Q: How does a small protein grip an exposed strand edge, where backbone groups need hydrogen-bond partners and the nearby surface mixes greasy and polar side chains? The target is a lipocalin-like domain-containing protein from Larkinella.

Target: MNTTTFRLVRLLIWLHCSALLGISCHRAPVKESGEDTNVLVGSWEKVSPAKCSQIYPDVIEFSANGVYQTQSELTSVPMAWDAGTYEVDRQIVKIANALEVSKTYRFVIKNGMVTFEDEQGCQVPYRRM

Starting minibinder: DDEDLRYFSVWRKHKGKTYRLQLARDKKNKLRYVKVFDENDNQLGKAFKKFKEALDFFKKVVQ

A: In the starting model, the binder's first strand pairs with target Thr70, Ser72 and Leu74, while its second strand and helix meet nearby loops. Every structure and binding outcome here is computed, not measured. Each trial mutates the binder's baseline, the best design so far.

Q: The first trial changes arginine 12, hydrogen-bonded to target Ser72, to lysine, and phenylalanine 51, against target Ala98 and Leu99, to tyrosine. Does the target get a stronger partner?

A: Yes, a far stronger one by prediction, and both mutations enter the baseline. Lys12 keeps the bond, and Tyr51 lies against target Asp82 and Ala98. Its hydroxyl may suit that acidic neighbor, but neither mutation is isolated.

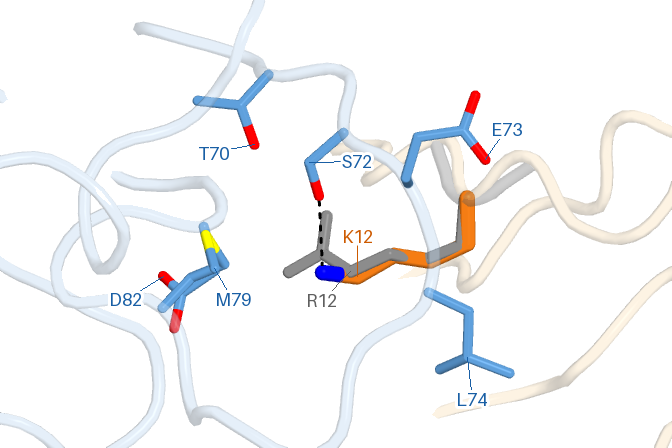
Arginine 12 to lysine near target Ser72 and Asp82, with the old side chain gray, the new orange and target residues blue. These views use one predicted model apiece and draw its polar contacts as dashes; the text goes by what most predictions agree on, which may be fewer bonds.

Q: Tryptophan 11 rests on target Gln69 and Gln71. Give me a call on changing it to phenylalanine: keep, cut or indifferent?

A: Cut; predicted binding worsens. The backbone pairing survives, but the smaller ring loses Gln69, suggesting that indole's breadth matters.

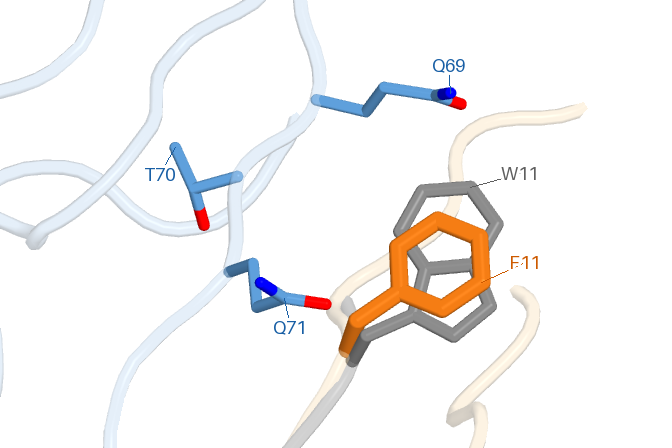
Tryptophan 11 to phenylalanine, with target Gln69, Thr70 and Gln71.

Q: Is the partner weaker or stronger with tryptophan 11 to leucine plus serine 9 to leucine? Ser9's backbone bonds to target Gln69.

A: Weaker, the model suggests. Leu9 touches Gln69 without that bond, and Leu11 packs only against Gln71. Either loss could contribute.

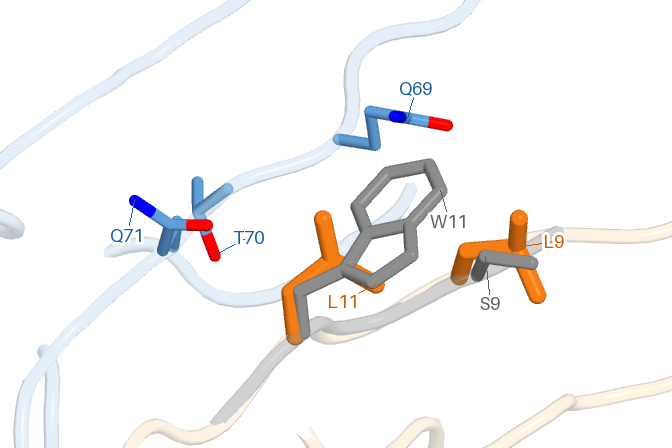
Tryptophan 11 and serine 9 to leucine, overlaid near target Gln69 and Gln71.

Q: What happens with arginine 6 to lysine and leucine 23 to alanine? Arg6 grazes target Asn65, Val67 and Thr85; Leu23 meets target Ala98.

A: Predicted binding falls sharply. The binder cannot be placed reliably, so blaming lost hydrophobic bulk at 23 is only a guess.

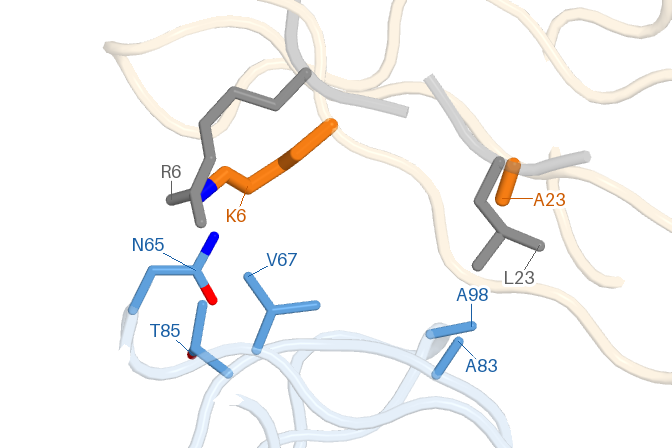
Arginine 6 to lysine and leucine 23 to alanine, laid onto the earlier pose near target Val67 and Ala98.

Q: Do valine 10 to glycine and threonine 18 to serine make a stronger partner? Val10 contacts target Asp82 and Ala83; Thr18 brushes target Gln71.

A: No, a much weaker one is predicted, with no trustworthy pose. Glycine's flexibility may loosen the pairing strand, though the serine could share responsibility.

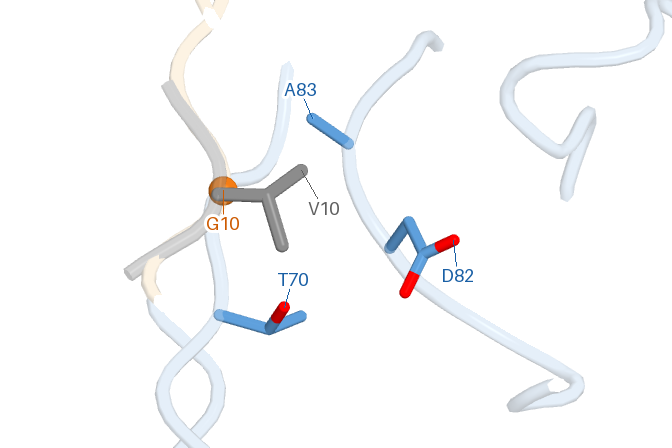
Valine 10 to glycine, with target Thr70, Asp82 and Ala83.

Q: Keep or cut arginine 6 to histidine with phenylalanine 58 to methionine? Arg6 is peripheral, and Phe58 leans on target Leu74.

A: Indifferent; computed binding is about flat, so the baseline stays. His6 finds no lasting contact, while Met58 still meets Leu74, apparently an adequate greasy substitute.

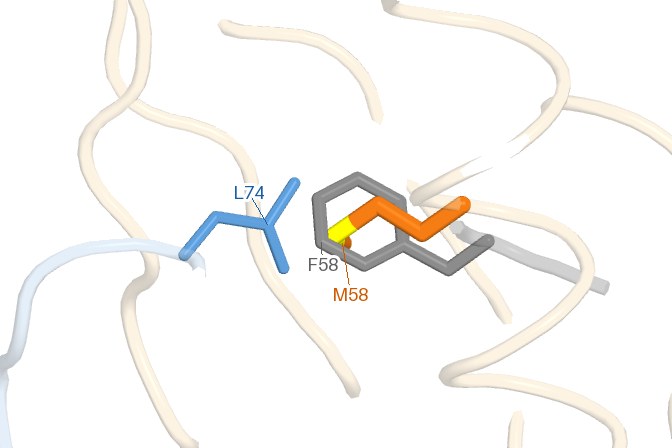
Phenylalanine 58 to methionine beside target Leu74.

Q: Is arginine 6 to lysine, at the rim, plus tryptophan 11 to phenylalanine, over the target glutamines, weaker or stronger?

A: Weaker in the prediction. Lys6 makes no stable contact, and Phe11 again misses target Gln69. The result resembles Phe11 alone, which points to Ala23 as the likelier cause of the earlier collapse.

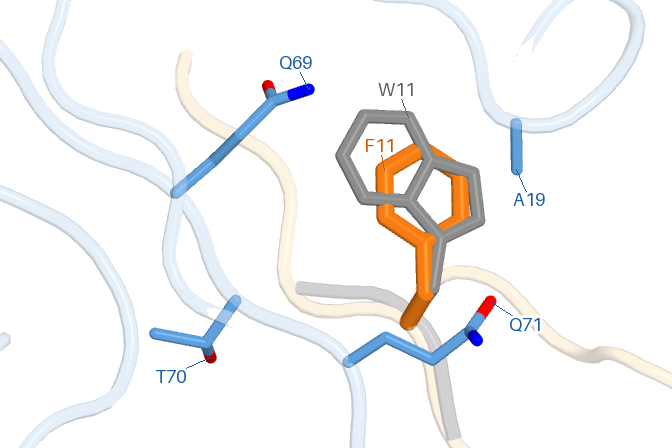
Tryptophan 11 to phenylalanine, overlaid near target Gln69 and Gln71.

Q: What happens with lysine 12 back to arginine and leucine 23 to glutamine? They currently touch target Ser72 and Ala98, respectively.

A: Binding is expected to drop steeply. Arg12 only skims the target, without the Ser72 bond. Gln23 still reaches Ala98, but its amide may suit that methyl group poorly. Their effects cannot be separated.

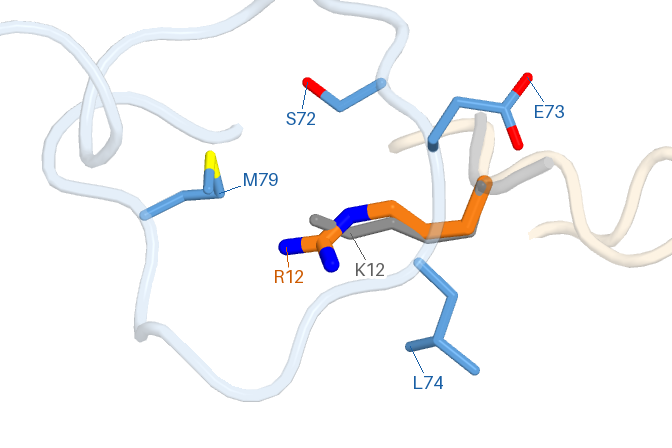
Lysine 12 to arginine, with target Ser72, Glu73, Leu74 and Met79.

Q: Do serine 9 to aspartate and lysine 30 to arginine give a stronger partner? Ser9 bonds to target Gln69; Lys30 grazes target Glu100.

A: No, a weaker one as modelled. Both contacts persist, but binder Trp11 slips off Gln69, perhaps disturbed by the nearby carboxylate.

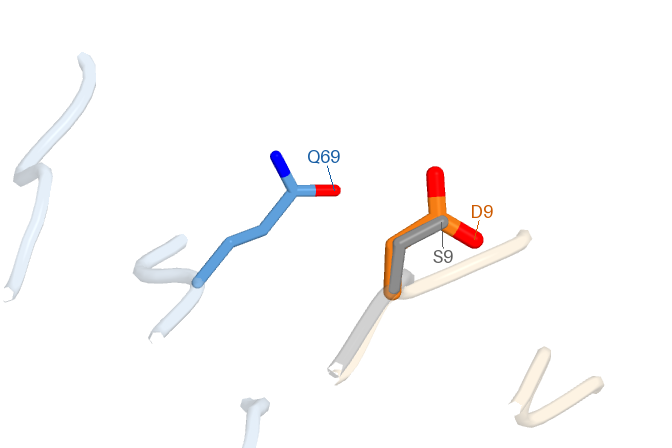
Serine 9 to aspartate beside target Gln69.

Q: What is the call on lysine 13 to methionine with asparagine 29 to aspartate? Lys13 pairs with target Ser72 and Leu74 and lies against Gln71 and Glu73; Asn29 brushes target Thr85.

A: Indifferent; predicted binding hardly moves, and neither is kept. Met13 preserves those contacts, so charge there seems dispensable. Asp29 stays marginal, and binder Lys12 loses its Ser72 bond.

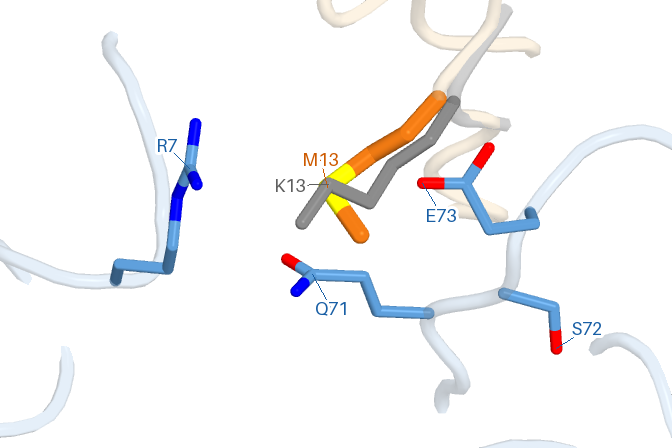
Lysine 13 to methionine, overlaid near target Gln71, Ser72 and Glu73.

Q: Lysine 59 lies against target Leu74. Is valine there weaker or stronger?

A: Weaker, by the computation. Val59 touches target Leu74 and Ser76, but binder Trp11 loses Gln69 and Lys13 loses Glu73. A branched residue in the helix may shift how the binder sits.

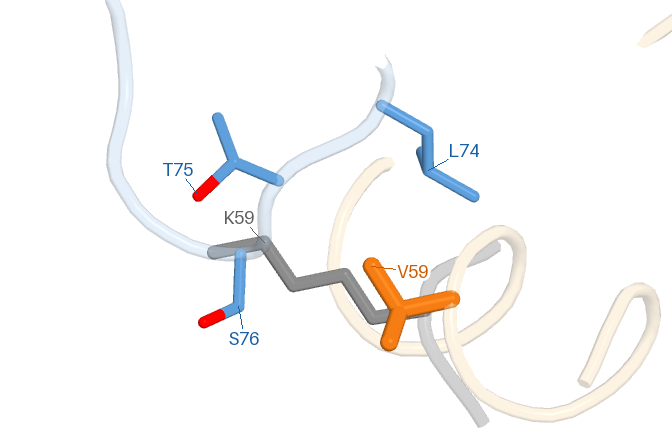
Lysine 59 to valine, with target Leu74, Thr75 and Ser76.

Q: Leucine 55 has no consistent target contact. What happens when it becomes tyrosine?

A: Predicted binding goes up, and Tyr55 joins the baseline. It packs against target Leu74, Val77 and Pro78, hydrogen-bonding to Thr75 and the backbone of Thr75 and Val77. A long ring with a polar tip plausibly satisfies both sides of this loop's chemistry. Target Asp82 also gains a salt bridge from binder Lys12 and a hydrogen bond from Tyr51.

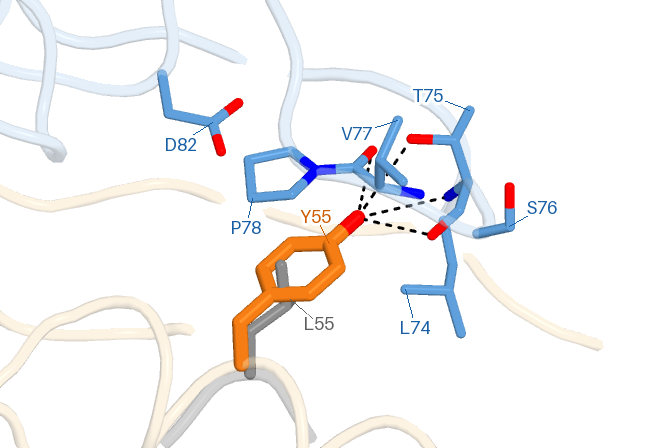
Leucine 55 to tyrosine beside the target loop from Leu74 to Pro78.

Q: Do phenylalanine 8 to tryptophan and histidine 14 to arginine make a stronger partner? Phe8 covers target Val67, Gly84 and Thr85; His14 touches target Leu74.

A: No, the prediction is weaker. Arg14 keeps Leu74, but Trp8 retains only Val67. The larger ring may fit poorly, although arginine could also be costly.

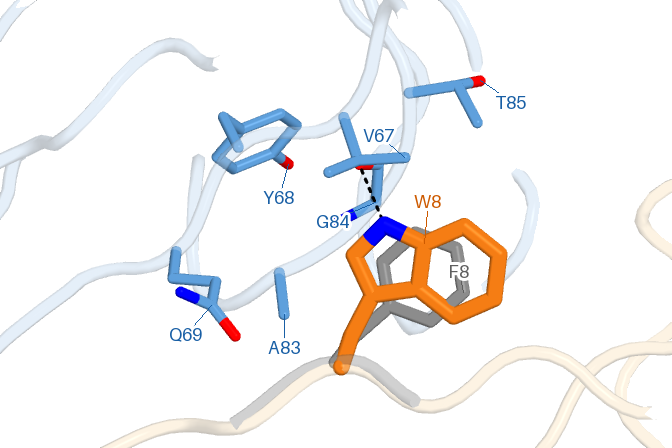
Phenylalanine 8 to tryptophan, with target Val67, Gly84 and Thr85.

Q: Keep or cut valine 62 to tryptophan? The valine just reaches target Leu74.

A: Cut; modelled binding worsens greatly. Trp62 finds no regular target contact, and the contacts do not explain so large a loss.

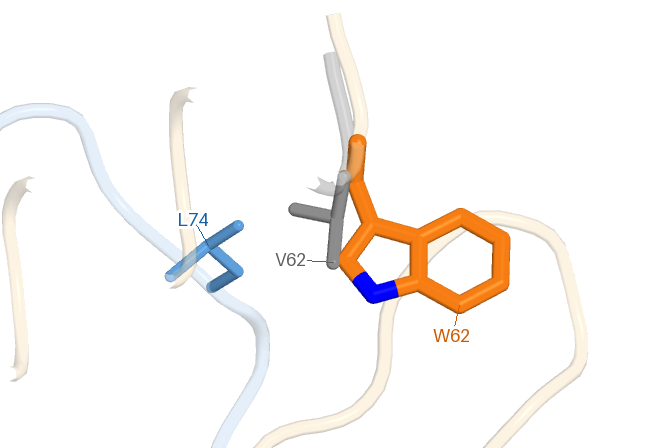
Valine 62 to tryptophan near target Leu74.

Q: With Tyr55 present, is tryptophan 11 to phenylalanine weaker or stronger? Trp11 still spans target Gln69 and Gln71.

A: Weaker again in the model. Phe11 loses Gln69, and the added loop contacts apparently do not make the larger ring dispensable.

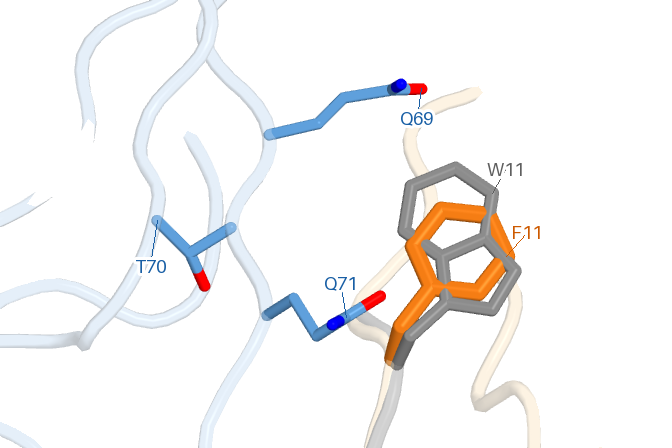
Tryptophan 11 to phenylalanine beside target Gln69 and Gln71.

Q: What happens with phenylalanine 8 and valine 10 both changed to alanine? Phe8 contacts target Val67, Gly84 and Thr85; Val10 contacts target Asp82 and Ala83.

A: Binding is predicted to rise, and both are kept. Ala8 retains Val67 and Ala10 retains Asp82. Binder Ser9 gains backbone pairing with target Thr70, Arg6 bonds to target Asn65's backbone, and Leu23 reaches target Ala83. Smaller side chains may let the strands settle closer without glycine's floppiness, though neither mutation is tested alone.

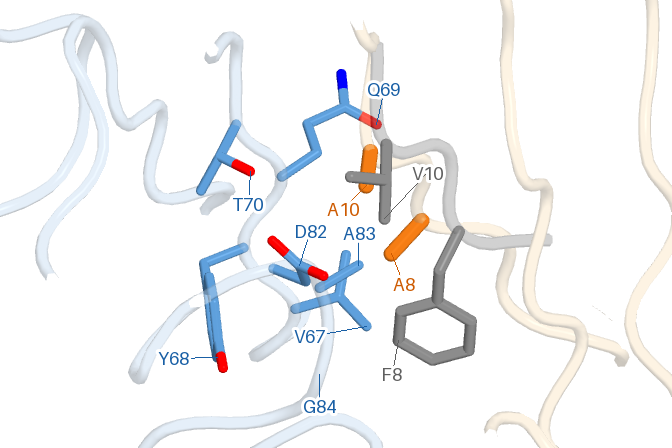
Phenylalanine 8 and valine 10 to alanine, with target Val67, Thr70 and Asp82.

Q: Which design is best overall?

A: The one carrying Ala8, Ala10, Lys12, Tyr51 and Tyr55. It has a confidently modelled interface and is predicted to bind far better than the start.

Final minibinder: DDEDLRYASAWKKHKGKTYRLQLARDKKNKLRYVKVFDENDNQLGKAFKKYKEAYDFFKKVVQ

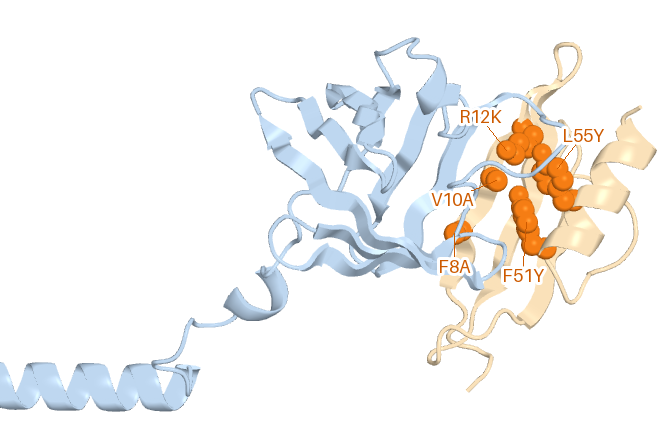
The final complex, with the target pale blue, the binder pale orange and changed side chains as orange spheres.

Q: What does this target want from a binder?

A: The predictions favor a strand whose residues 9, 11 and 13 pair with the backbone of target Thr70, Ser72 and Leu74. On that strand they favor serine at 9, alanines together at 8 and 10, and a broad tryptophan at 11 over target Gln69 and Gln71. Binder Lys12 and Tyr51 supply polar partners for target Asp82, Leu23 covers target Ala83 and Ala98, and Tyr55 offers the Leu74 to Pro78 loop both a ring and a hydroxyl. Methionine seems tolerated at 13 and 58.

They disfavor a smaller side chain at 11, valine at 59 and tryptophan at 62. Tryptophan at 8, leucine or aspartate at 9, glycine at 10 and small or polar residues at 23 also look risky, though each is seen only alongside another mutation.